# Substitutions in an antibody Fv against a putative pterin-4-alpha-carbinolamine dehydratase

The target is a putative pterin-4-alpha-carbinolamine dehydratase from Corynebacterium tapiri.

Target sequence: MPPRLRGMTAEDLGAFEEVDGLLVADFETTDFNQGVKFVVAIGEAADKADHHPDVLLAYNSVTVTLKSHDVDAITSRDHRMARTITELHSAL

Starting Fv, with VH and VL each numbered sequentially: VH: QVQLQQSGDDLVKPGASVKLSCKASGYSFTNLLIDWIKQRPGQGLEWIGRIGTGLGTTYYNEIFKGKATLTVDISSSTAYIQLSSLSSEDSAVYFCARTIRVFRALPYWGQGTSVTVSS VL: DIQMTQSPASLSASVGETVTITCRTSGDISGYLAWYQQKQGKSPQLLVYNADNLRDGVPSRFSGSGSVTQYTLKISSLQPEDFGNYYCQHGYNGPYTFGGGTKVEIK

Every structure and binding effect described here is computed rather than measured.

Mutant 1. VH N31S+G54L+F103A alters three contacts: VH N31 rests on target A15, the VH G54 backbone hydrogen-bonds to target E28, and VH F103 lies against target V19 and D20. The combination is predicted to be severely damaging, and the starting design remains the current lead. No reliable binding mode emerges. Losing the phenyl ring may contribute, but the three effects cannot be separated.

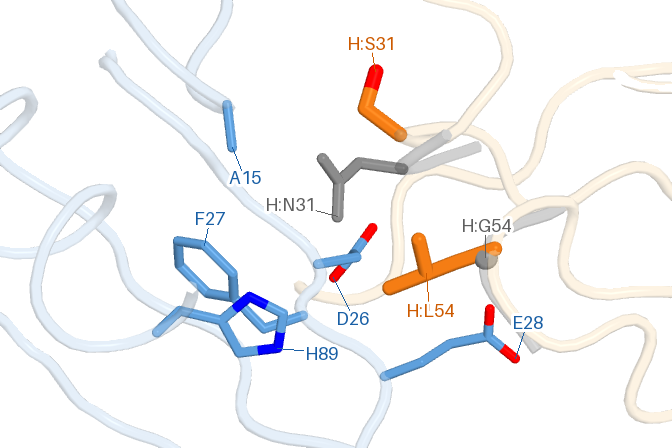
VH N31S+G54L laid onto the earlier pose near target A15 and E28, with old side chains gray, new ones orange and target residues blue. Only one of the repeated predictions is pictured each time, with dashes for its possible hydrogen bonds; the text follows the consensus of the predictions, so the two can differ.

Mutant 2. In VH T53Y+T99V+I100E, the two threonines being replaced only graze target E28 and D26, respectively, while the isoleucine sits against target V19. A far weaker binder is expected. The complex cannot be modelled with confidence, perhaps because a charged glutamate suits the nonpolar valine and its acidic surroundings poorly.

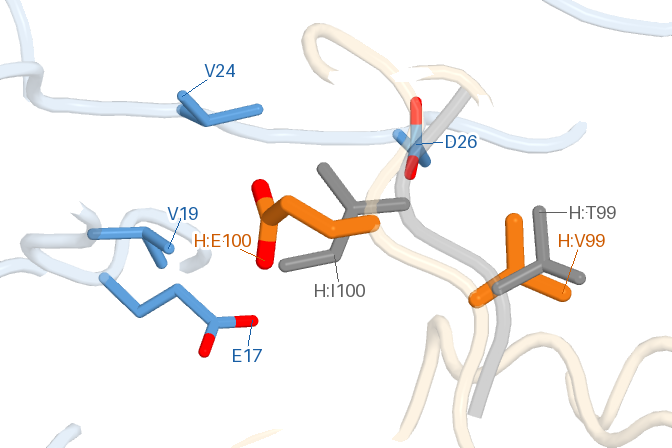
VH T99V+I100E laid onto the earlier pose, with target E17, V19, V24 and D26.

Mutant 3. VH G52I+V102S+F103L replaces a glycine that brushes target E28, a valine on target V24 and the phenylalanine on target V19 and D20. The modelled interface deteriorates sharply, leaving the new contacts uncertain. One possible cause is that two adjacent CDR-H3 residues give up nonpolar surface at once.

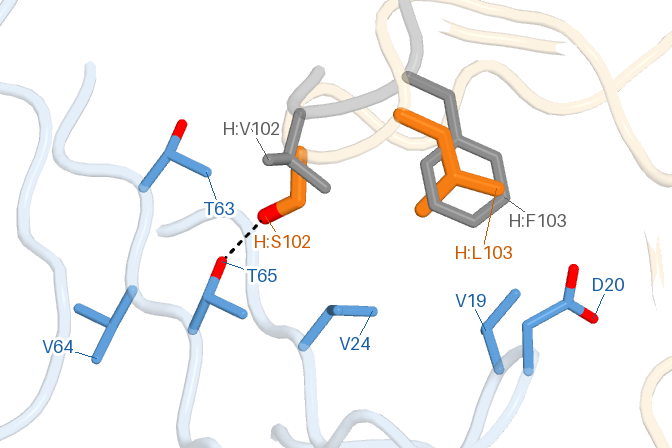
VH V102S+F103L with target V19, D20, V24, T63 and T65.

Mutant 4. VH T57R changes a CDR-H2 threonine that makes only slight contact with target E28 and N60. The substitution is predicted to be advantageous and becomes part of the current lead. The arginine hydrogen-bonds to the backbone of target T29. Its length probably supplies reach that threonine lacks, and its positive charge should suit the neighbouring target E28.

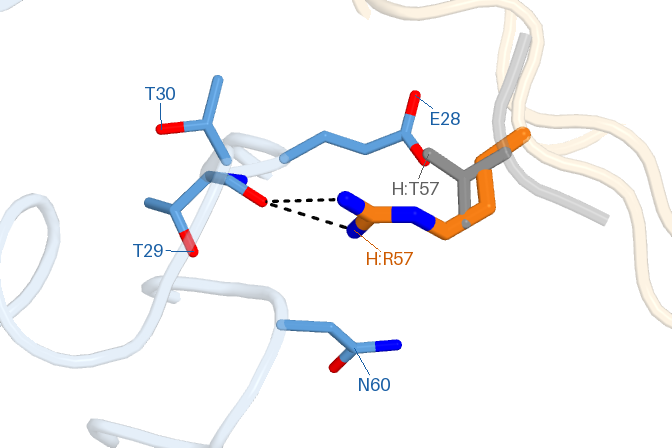
VH T57R with target E28, T29, T30 and N60.

Mutant 5. VH N31R+R101S is paired with VL Y49N. Beforehand, VH N31 touches target A15, VL Y49 skims target D20, and VH R101 lies along target D26 and S61, its backbone hydrogen-bonding to that aspartate. This mutant is expected to be a much weaker binder. VH R31 still touches target A15, and VH S101 keeps the backbone bond and adds another hydrogen bond to target D26. The arginine's lost packing may outweigh that gain, though the other substitutions could share the blame.

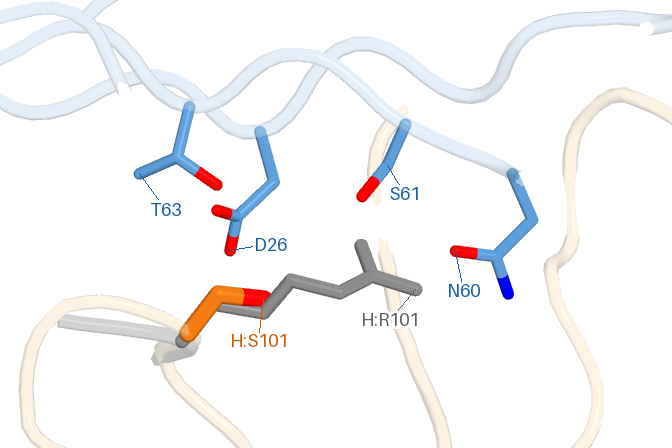
VH R101S with target D26, N60, S61 and T63.

Mutant 6. VH G26V+V102I comes with VL P95L. Of the old residues, only VH V102 reaches the target, lightly touching its V24, T63 and T65. The modelled interface improves, and all three substitutions are carried forward. VH I102 settles against target V24 and T63, while VH Y27 trades contact with target E17 for target E11. The other two new residues make no lasting contact, so isoleucine's extra carbon is a plausible but unproven source of the gain.

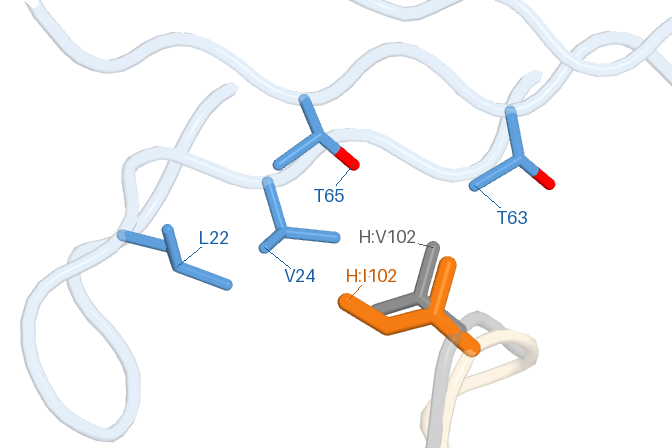
VH V102I with target L22, V24, T63 and T65.

Mutant 7. VH A105G joins VL Y49V+D52N. The framework residue VL Y49 grazes target D20, and the other two have no stable contact with the target. Together they are predicted to be advantageous, making this the current lead. None of the new residues steadily touches the target, yet VH I100 regains its packing on target V19 and VL R55 now leans on target D20. The benefit may be indirect, arising from how neighbouring loops settle.

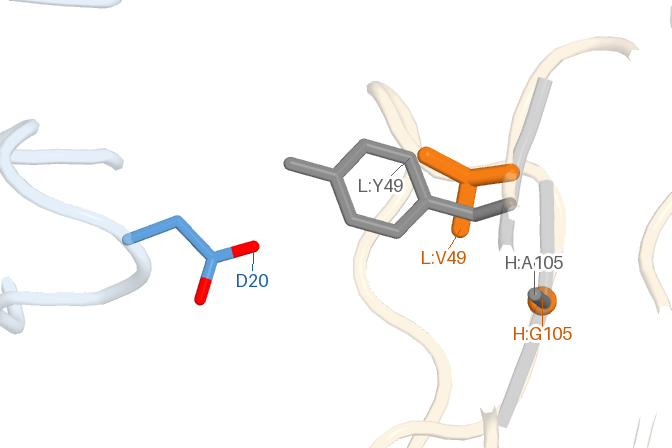
VL Y49V and VH A105G with target D20.

Mutant 8. VH F103H exchanges the ring lying on target V19 and D20 for a smaller, polar one. It is predicted to be tolerated, with no clear gain, so the current lead keeps phenylalanine. The histidine hydrogen-bonds to target D20, and VH I102 picks up contact with target T65. These additions seem to balance the lost packing.

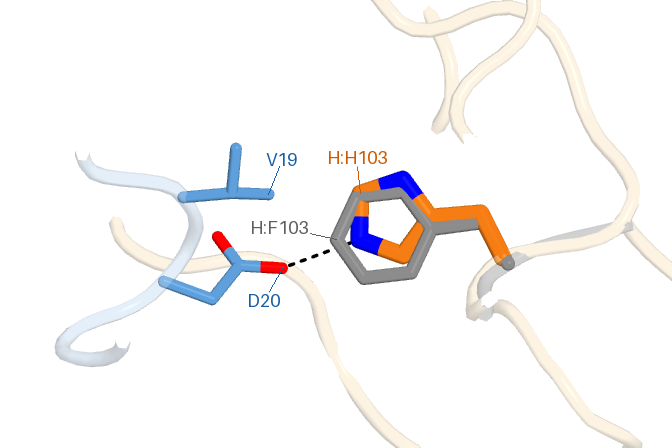
VH F103H with target V19 and D20.

Mutant 9. VH Y27L+G52M+Y59R replaces two tyrosines and the glycine beside target E28. In the current lead, VH Y27 rests on target A10 and E11 and hydrogen-bonds to the latter, while VH Y59 hydrogen-bonds to target E28 and N60. A weaker binder is expected. VH L27 retains the packing and VH M52 meets target E28, but VH R59 finds no steady partner and VH R101 loses a salt bridge to target E28. New CDR-H2 hydrogen bonds involving backbone atoms apparently do not make up for the disrupted side-chain network.

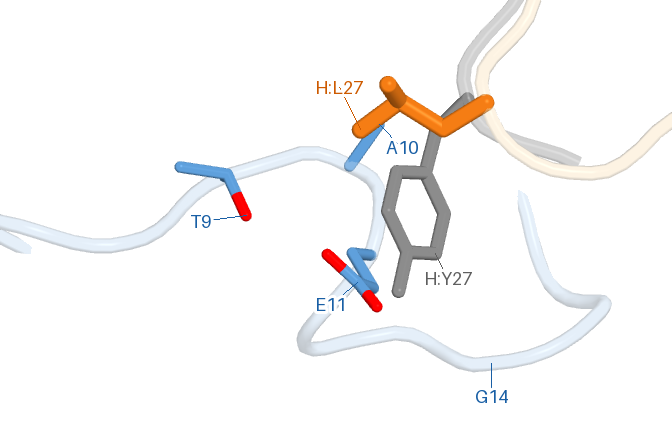
VH Y27L with target T9, A10, E11 and G14.

Mutant 10. VH N31L+Y59L+R101A makes three polar residues nonpolar. VH N31 touches target A15 and F27, VH Y59 bonds to target E28 and N60, and VH R101 engages target D26, E28 and S61. The predicted effect is highly damaging, and no dependable complex is obtained. Removing two polar partners of target E28 together is a likely reason.

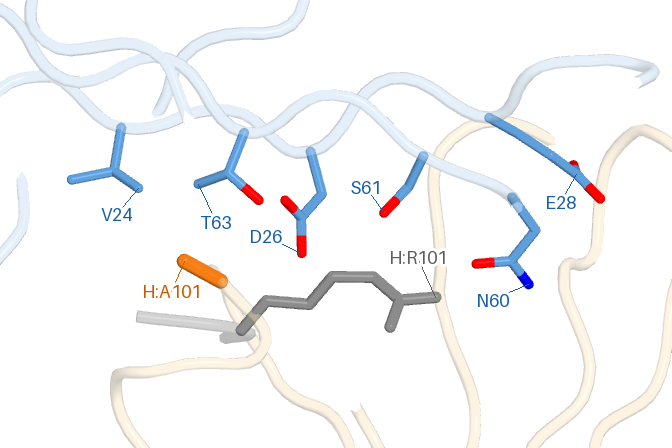
VH R101A with target D26, E28, N60 and S61.

Mutant 11. VH L33W+F103I is combined with VL D56T. VH L33 sits on target D26 and E28, VH F103 on target V19 and D20, and VL D56 against the like-charged target D20. The modelled interface deteriorates greatly. The tryptophan adds contact with target S61 and a hydrogen bond to the target D26 backbone, but VH Y59 and VH R101 lose their bonds to target E28. VH I103 and VL T56 hardly reach the target. Those losses appear to outweigh any relief of charge repulsion.

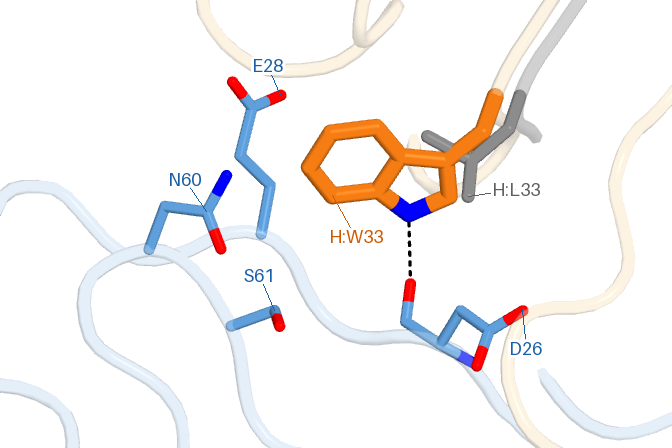
VH L33W with target D26, E28, N60 and S61.

Mutant 12. VH Y27T+G52E+I102V changes the tyrosine on target A10 and E11, the glycine near target E28 and the isoleucine on target V24. Predicted binding is essentially unchanged, and the current lead stays. VH T27 still touches target E11, VH V102 makes only glancing contacts, and VH E52 presses against target E28 despite their like charges. New hydrogen bonds from VH N31, T53 and G54 to target E28, all involving backbone atoms, may compensate.

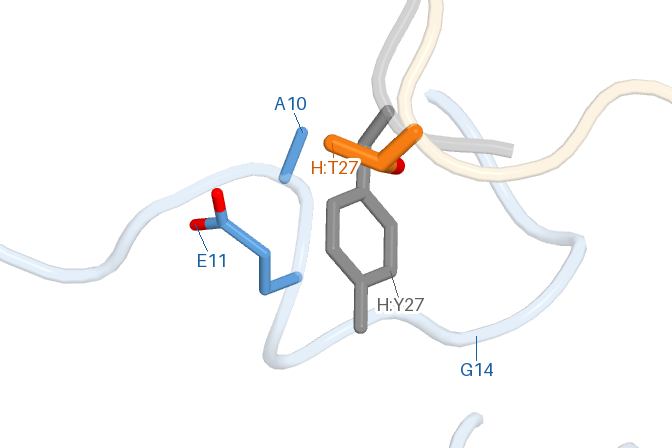
VH Y27T with target A10, E11 and G14.

Mutant 13. VH G52F+F103R accompanies VL R55A. The glycine brushes target E28, the phenylalanine covers target V19 and D20, and VL R55 forms a salt bridge with target D20. This mutant is expected to be a far weaker binder. Its placement on the target is uncertain, but losing both the ring and the existing salt bridge could loosen this part of the interface.

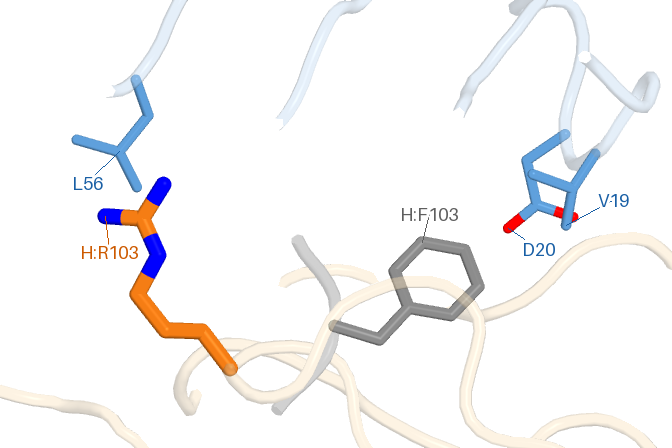
VH F103R laid onto the earlier pose, with target V19, D20 and L56.

Mutant 14. VH R101T alone replaces the arginine that lies across target D26 and S61, bonds to target D26 through its backbone and pairs with the charge of target E28. The substitution is predicted to be severely damaging, with no trustworthy binding mode remaining. A short, neutral threonine presumably can neither span this surface nor offset its negative charge.

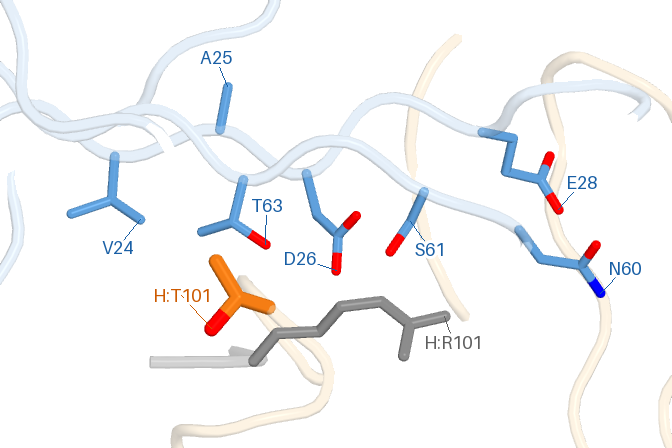
VH R101T with target D26, E28, S61 and T63.

Mutant 15. VH Y27N+R98N+R101S removes the tyrosine on target A10 and E11, the salt bridge from VH R98 to target E17, and the arginine spanning target D26, E28 and S61. Much weaker binding is expected, and the new contacts cannot be assigned. Losing VH R101 could be sufficient, as mutant 14 suggests, so little can be concluded about the other two positions.

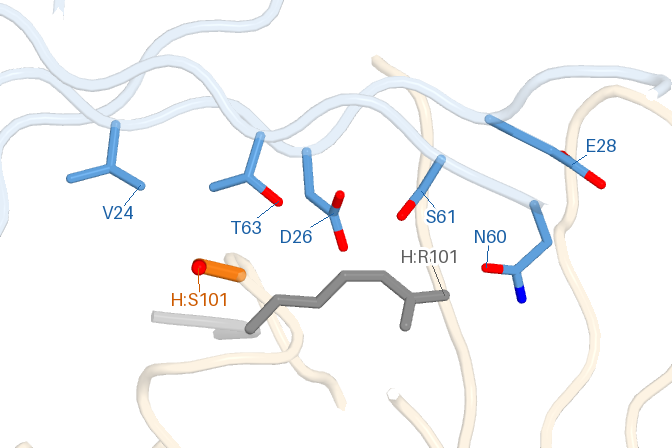
VH R101S with target V24, D26, E28 and S61.

Mutant 16. VH R57A shortens the arginine that, in the current lead, forms a salt bridge with target E28 and hydrogen-bonds to the target T29 backbone. The modelled interface deteriorates steeply. Alanine scarcely reaches target E28, and both VH Y59 and VH R101 lose their bonds to that glutamate. VH R57 therefore seems to help hold its neighbours' interactions in place as well as making its own.

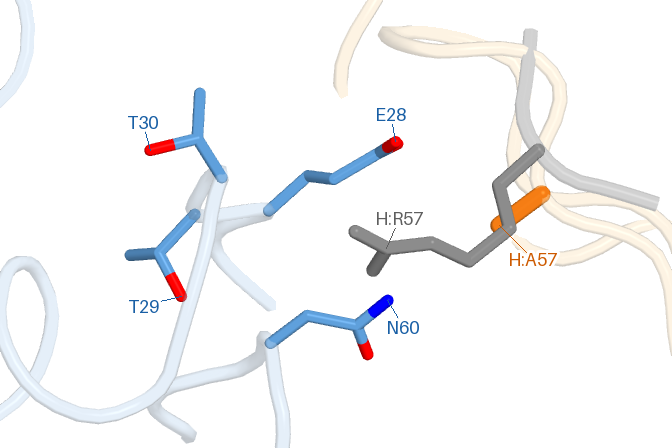
VH R57A with target E28, T29, T30 and N60.

Mutant 17. VH Y27N+Y59N+I102N puts asparagine in place of residues that contact, in turn, target A10 and E11, target E28 and N60, and target V24. The set is predicted to be very damaging and is not kept. No convincing complex emerges. Asparagine may be too short to reproduce the bonds of VH Y59 and too polar to replace VH I102.

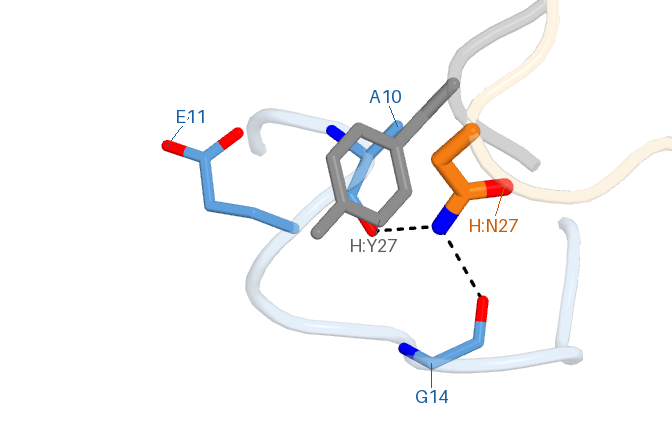
VH Y27N with target A10, E11 and G14.

The best design overall is mutant 7, which carries VH G26V+T57R+V102I+A105G and VL Y49V+D52N+P95L. Its interface is modelled with confidence, and it is expected to be a much stronger binder than the starting Fv.

Final sequence: VH: QVQLQQSGDDLVKPGASVKLSCKASVYSFTNLLIDWIKQRPGQGLEWIGRIGTGLGRTYYNEIFKGKATLTVDISSSTAYIQLSSLSSEDSAVYFCARTIRIFRGLPYWGQGTSVTVSS VL: DIQMTQSPASLSASVGETVTITCRTSGDISGYLAWYQQKQGKSPQLLVVNANNLRDGVPSRFSGSGSVTQYTLKISSLQPEDFGNYYCQHGYNGLYTFGGGTKVEIK

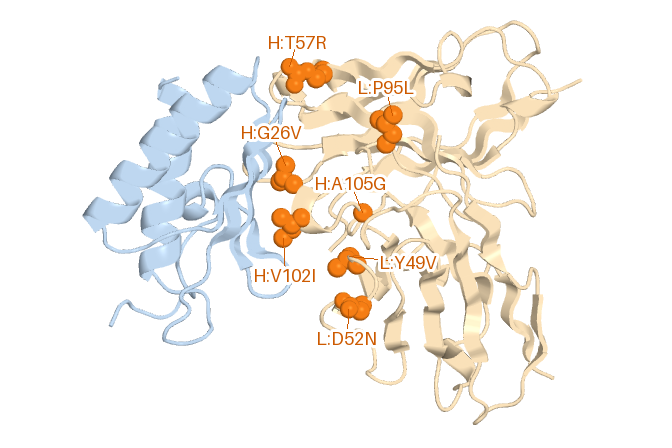
The final complex, with the target pale blue, the Fv pale orange and side chains that differ from the start as orange spheres.

The predictions favor a binder that meets this acidic surface with long, positive side chains. The clearest cases are VH R57 and VH R101, which converge on target E28 alongside a hydrogen bond from VH Y59. Replacing either arginine alone with a small residue is predicted to be highly damaging. VH R98 and VL R55 add salt bridges to target E17 and D20, respectively, although neither is tested alone.

The predictions also favor nonpolar CDR-H3 residues, with VH I100 on target V19 and VH I102 on target V24, though their individual contributions are not isolated. A ring appears to suit VH position 103, where phenylalanine and histidine perform alike. VH positions 27 and 52 allow some change, at least in combination. The changes to avoid are shortening the central arginines and, on the weaker evidence of combined substitutions, placing polar residues at VH 100 or 102, replacing VH Y59, or adding bulk at VH 33 that disturbs the network around target E28.